Fitting a nanobody to a response regulator receiver domain

A surface that mixes acidic side chains, lysines and exposed backbone poses a chemical problem: each polar group that a binder covers loses water and needs a suitable partner in return. The site studied here, on a response regulator receiver domain-containing protein from Alphaproteobacteria, was such a surface. Every structure and binding verdict below was computed from a model, not measured.

Target sequence: MALIGHQPIASGSSELKGTHILLVEDSWQLGNAMKRLLRLLGADVSGPAATIADAERLIAEDTPDVGIIDINLRDGERSNDLIDRLHELCIPVLVVTGYSTVSLPPGKAEAILTKPVRAETLLATLRPILNRQKER

Starting nanobody: QLQLVESGGGLVQAGGSLRLSCTASGRSLIMGWFRQGPGKEREFVARIRIPSGSTYYADSVKGRFTISRDNAKNTLYLQMNSLKSEDTAVYYCAAADRGLGGEPSDYDSWGKGTRVTVSS

Numbering runs sequentially along each chain, without an antibody scheme. In and around the binder's CDR2 loop, R47 and R49 formed salt bridges with target D65, and S54 hydrogen-bonded to it. Binder R47 and Y56 hydrogen-bonded to the backbone of target G18. In CDR3, L100 rested against target K134, and E103 paired with target K17. Each trial applied swaps to the current lead, initially this design.

Trial 1 made R47->T + E103->W. The variant's predicted affinity, set against the current lead, came out behind. Both swaps removed salt bridges, to target D65 and K17 respectively, and threonine was probably too short to reach the target's G18 backbone. The variant could not be placed reliably on the target, and in such cases explanations are inferences from the old contacts alone.

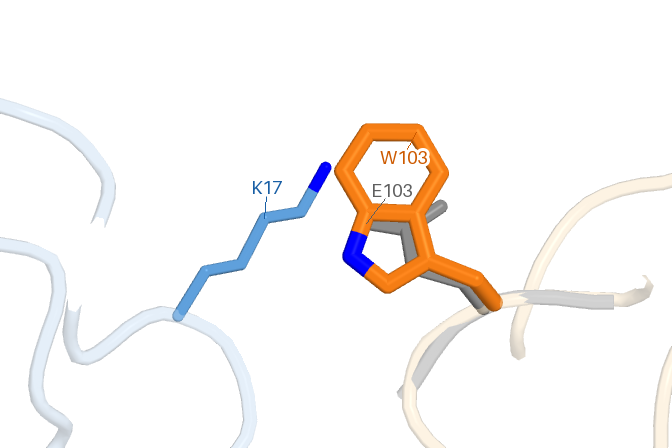
Binder E103->W beside target K17, with the old side chain gray, the new one orange and the target blue. Dashes in these pictures mark polar contacts in a single prediction; a bond that most other predictions lack is treated as absent in the text.

Trial 2 carried R47->N + S52->I + T55->S + Y56->M, and its modeled interaction was weaker than that of the current lead. No dependable pose emerged. Asparagine lacked the charge that R47 offered target D65, while methionine gave up the ring and hydroxyl of a tyrosine lying against target G18, T19 and D44.

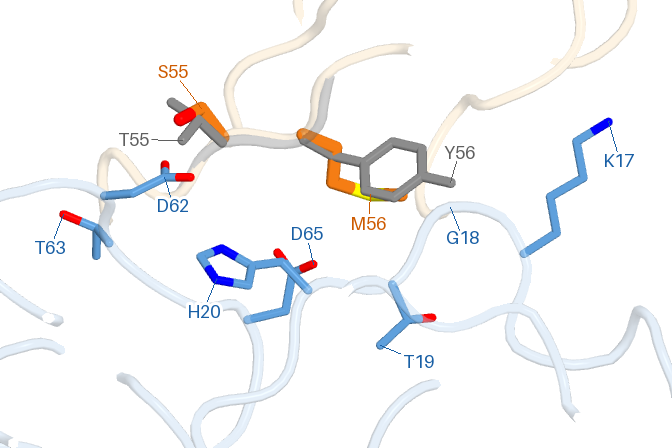
Binder Y56->M and T55->S near target G18, T19, H20, D62 and T63.

In trial 3, the R98->W + E103->F variant was predicted to underperform the current lead. Binder R98 had only grazed target K134, whereas E103 had paired with target K17. The lost pairing or the added aromatic bulk in CDR3 may have been responsible, but the new contacts were uncertain.

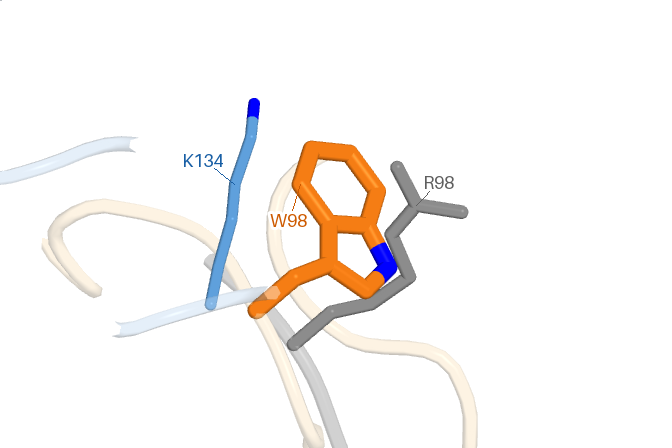
Binder R98->W beside target K134.

Trial 4 tried S54->M + E103->R, and the bottom line was poorer predicted binding, with no clear placement. The small binder S54 had nestled against target T63, P64 and D65. Methionine added length and lost the hydroxyl, while arginine at 103 may have been repelled by target K17.

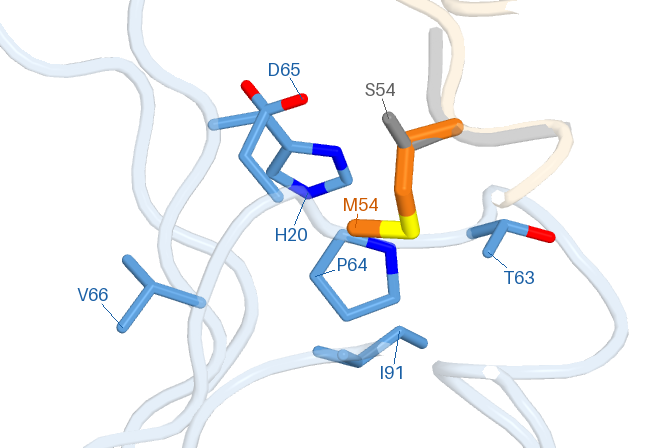
Binder S54->M near target T63, P64 and D65.

Trial 5 combined R47->K + G53->D + S54->D + G99->Y. Its computed affinity fell behind the current lead, and its pose was unresolved. The new aspartates plausibly brought negative charge too near target D65. Lysine kept the charge of binder R47 but not its broad hydrogen-bonding head, and replacing the glycines may have restricted the loops.

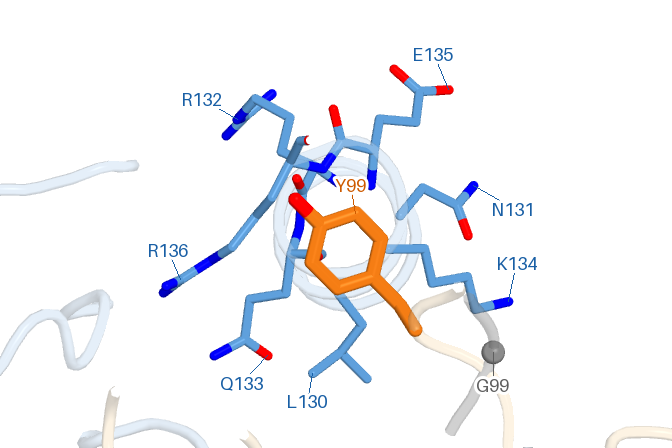
Binder G99->Y near the target stretch from L130 to R136.

Carrying L29->N + R98->Y in trial 6, the binder formed a stronger predicted interaction than the current lead. In CDR1, L29 had leaned on target R136, whereas N29 made no lasting contact. Binder R98 had brushed target K134, and Y98 brushed Q133 instead. Removing a positive charge near a lysine may have helped, though these faint contacts did not explain the gain. Both swaps were carried forward.

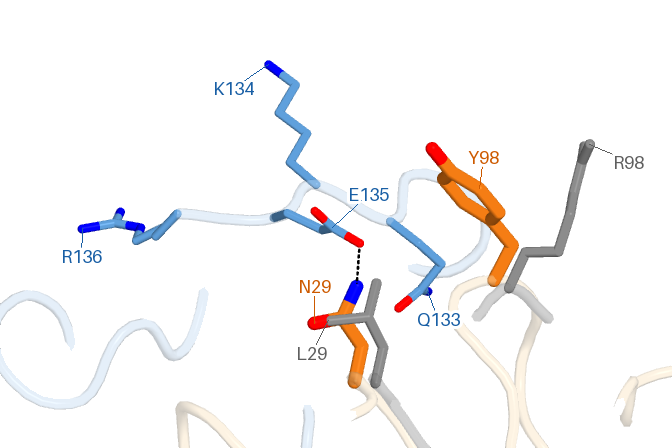
Binder R98->Y and L29->N near target Q133, K134, E135 and R136.

Trial 7 made Y56->S + Y98->S, and its modeled binding fell far short of the current lead. No trustworthy pose was found. Serine kept a hydroxyl at binder position 56 but probably could neither reach the target's G18 backbone nor cover T19 and D44 as tyrosine had. Binder position 98 also lost its ring beside target Q133.

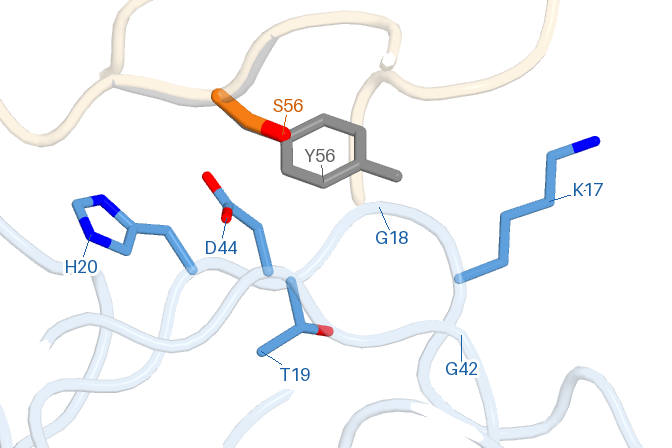
Binder Y56->S near target G18, T19 and D44.

For trial 8, R49->N + Y56->L + D97->H + L100->T, the prediction was much poorer binding, with the placement in doubt. Binder R49 had paired with target D65 and lain against Q133, roles ill suited to a short, neutral asparagine. Leucine lacked the hydroxyl of Y56. Binder D97 had no stable contact to lose, and L100 only light ones.

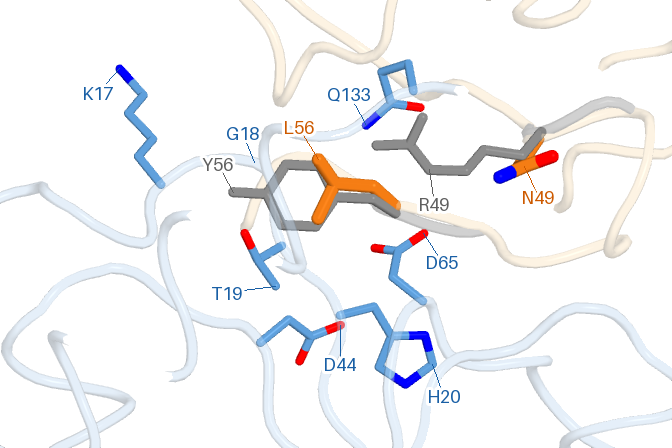
Binder Y56->L and R49->N near target G18, T19, D44, D65 and Q133.

Trial 9 paired Y56->S + Y98->Q. Its expected affinity came out far behind the current lead, again without a settled pose. The result echoed trial 7 despite a different polar residue at 98. That was consistent with a need for binder Y56 against target G18, although both trials removed both tyrosines.

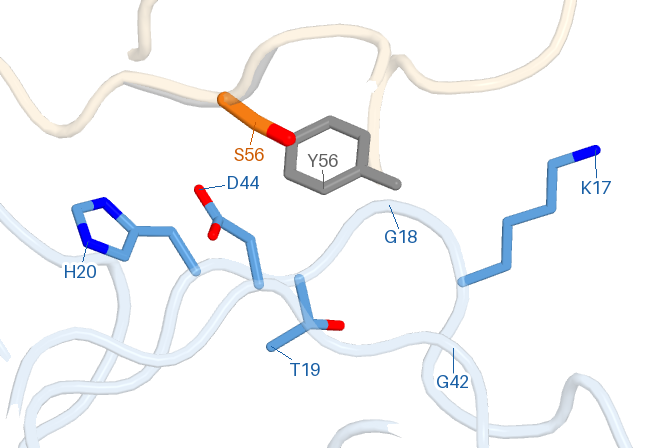
Binder Y56->S near target K17, G18, T19, H20 and D44.

With R47->N + R49->S + S54->K + Y56->L, trial 10 gave a modeled interaction far weaker than that of the current lead. These swaps replaced all the binder side chains bonded to target D65, along with the tyrosine beside target G18. New contacts could not be assigned, but a lysine at 54 evidently did not make up for those losses.

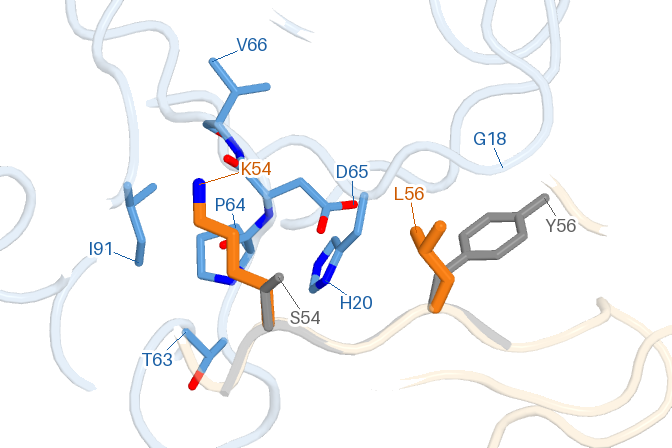
Binder S54->K and Y56->L near target G18, T63, P64 and D65.

In trial 11, D97->Y + E103->I greatly underperformed the current lead in predicted binding, and its position on the target was unclear. Isoleucine could not keep the salt bridge to target K17. Binder D97 had no regular partner, but removing both acids may have reduced the attraction of CDR3 to the target's lysines.

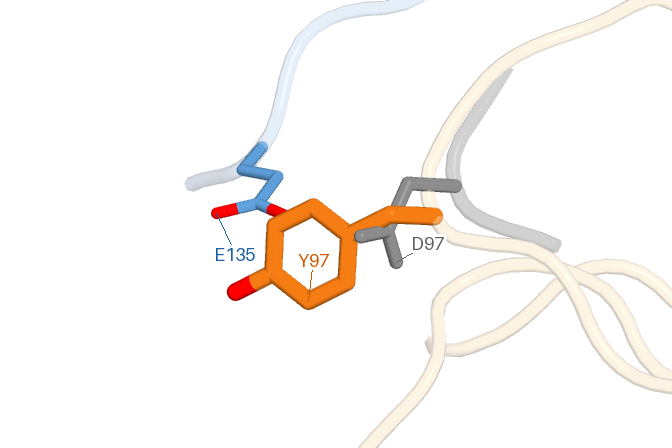
Binder D97->Y beside target E135.

Trial 12 tried R49->L + Y98->N, and the computed verdict was much poorer binding. Leucine could not replace the charge of binder R49 at target D65, and asparagine offered target Q133 less surface than tyrosine. With no reliable structure, the blame could not be divided.

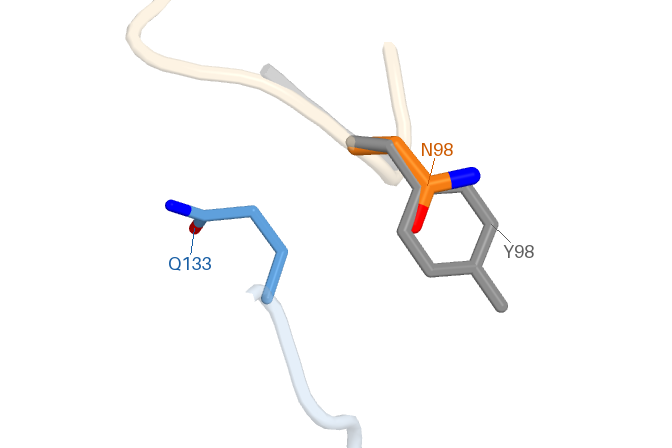
Binder Y98->N beside target Q133.

Trial 13 combined N29->L + Y98->G + G102->I + E103->S. Its predicted affinity came out ahead of the current lead. Binder G102 had made no consistent contact, but I102 lay against target K17 and G18, where its branched hydrocarbon could plausibly cover the lysine's nonpolar stem and the exposed backbone. Binder S103 gave up the K17 salt bridge and found no replacement. Binder L29 met target Q133, while G98 skimmed N131 and Q133.

The pose also shifted. Binder R49 settled against target D65, P51 met target C90, and S54 gained a hydrogen bond to the target's T63 backbone while leaving P64. Binder T55 lost its backbone hydrogen bonds with target H20 and T63. All four swaps were kept, so the K17 salt bridge was dispensable in this combination.

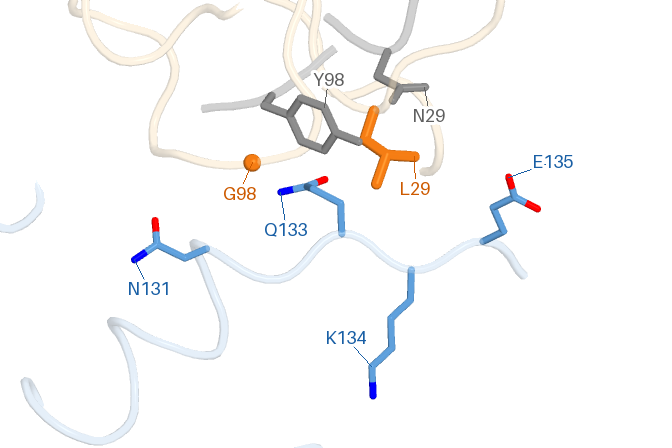
Binder Y98->G and N29->L near target N131, Q133, K134 and E135.

Carrying L29->N + I30->V + P51->I + L100->G in trial 14, the binder was predicted to interact far more weakly than the current lead, and no pose was convincing. Glycine removed the side chain that had rested on target L130, and replacing the rigid proline beside target C90 may have reshaped CDR2. The leucine against target Q133 also went, while binder I30 had lacked a steady partner.

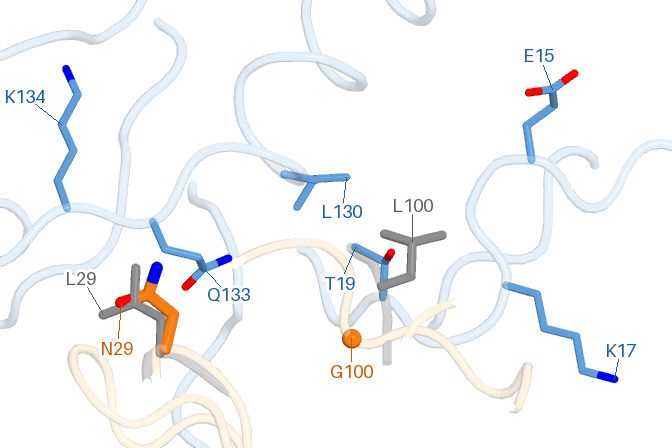
Binder L100->G and L29->N near target T19, L130, Q133 and K134.

Trial 15 made S52->W + I102->K, which underperformed the current lead by a wide margin in modeled binding. Binder S52 had lightly touched target T63, L89, C90 and I91, where tryptophan may not have fitted. Lysine at 102 would have put like charge beside target K17. The geometry was too uncertain to confirm either idea.

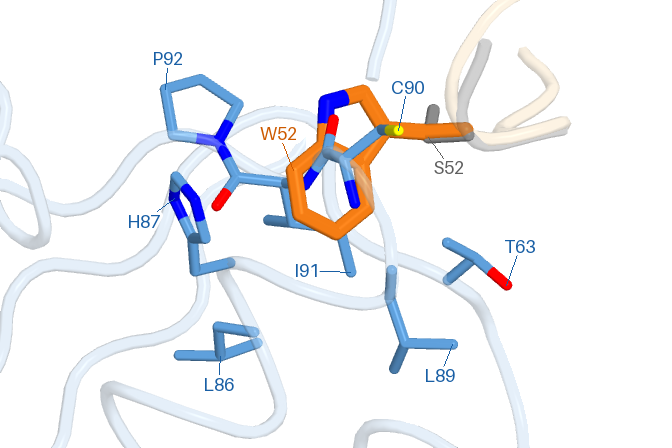
Binder S52->W near target T63, L89, C90 and I91.

Trial 16 tried L29->N + G98->Y, and the bottom line was improved predicted binding. Binder Y98 lay against target Q133, which glycine had only skimmed, while position 29 left Q133 and grazed K134. Elsewhere, binder R49 gained a hydrogen bond to the target's L130 backbone, S52 met target C90 and L100 met target T19, although S54 lost its bond to the target's T63 backbone.

This variant became the current lead. It differed from the trial 6 design only by G102->I + E103->S, which suggested that this pair had driven the gain in trial 13.

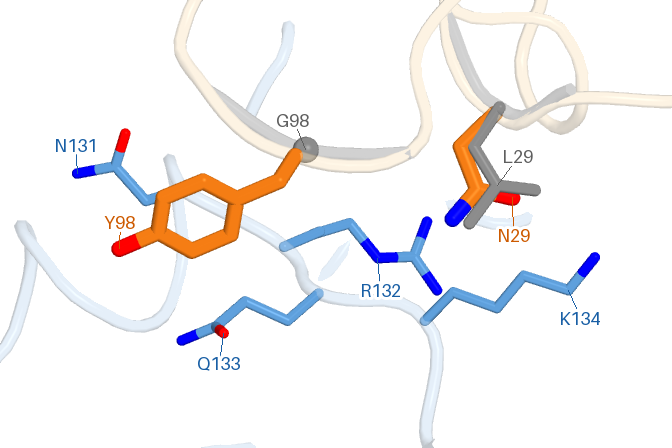
Binder G98->Y and L29->N near target N131, R132, Q133 and K134.

Trial 17 combined S54->R + Y56->H + D97->G + L100->I. Its computed affinity came out far behind the current lead, with no firm placement. Binder D97 by then formed a salt bridge with target K134, which glycine could not keep. Arginine may have crowded target T63 and D65, histidine offered target G18 a smaller ring, and isoleucine changed the shape facing target T19 and L130.

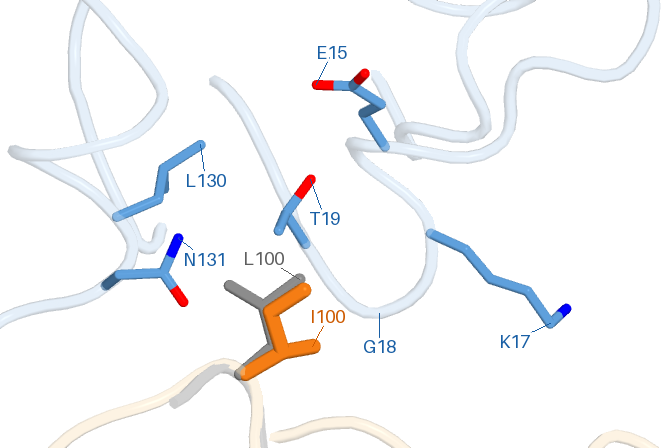
Binder L100->I near target K17, G18, T19 and L130.

With Y98->G + L100->R, trial 18 gave a far weaker predicted interaction than the current lead, and its contacts were unresolved. Glycine removed the ring against target Q133, but it had been tolerated in trial 13. The likelier cause was therefore the charged arginine, placed where leucine had touched target T19 and L130, close to K17.

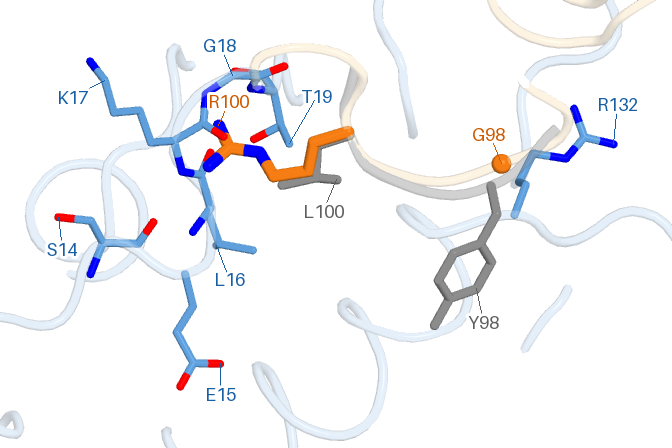
Binder L100->R and Y98->G near target E15, K17, T19 and R132.

The best design overall came from trial 16 and differed from the start by L29->N + R98->Y + G102->I + E103->S. Its predicted binding was far better than the start's, and its interface was modeled with moderate confidence.

Final sequence: QLQLVESGGGLVQAGGSLRLSCTASGRSNIMGWFRQGPGKEREFVARIRIPSGSTYYADSVKGRFTISRDNAKNTLYLQMNSLKSEDTAVYYCAAADYGLGISPSDYDSWGKGTRVTVSS

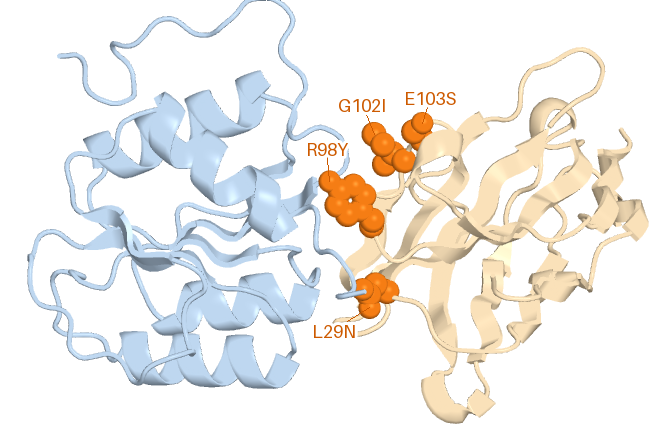
The whole final complex, with the target pale blue, the binder pale orange and the side chains that differ from the start as orange spheres.

The predictions favored a binder that met target D65 with arginines at 47 and 49 and a small hydrogen-bonding serine at 54, the arginines also reaching the target backbone at G18 and L130. Around that polar center they favored compact P51 and S52 against target C90, and Y56 against target G18. In CDR3 they favored acidic D97 at target K134, aromatic Y98 at target Q133 (together with N29 in CDR1), and nonpolar L100 and I102 over target T19, L130, K17 and G18, with serine at 103.

Because no swap was tested alone, these preferences held for combinations. The predictions went against variants that removed either arginine or Y56, put bulk at 52 or 54, added acids near target D65, or placed positive charge at binder positions 100, 102 or 103 near target K17.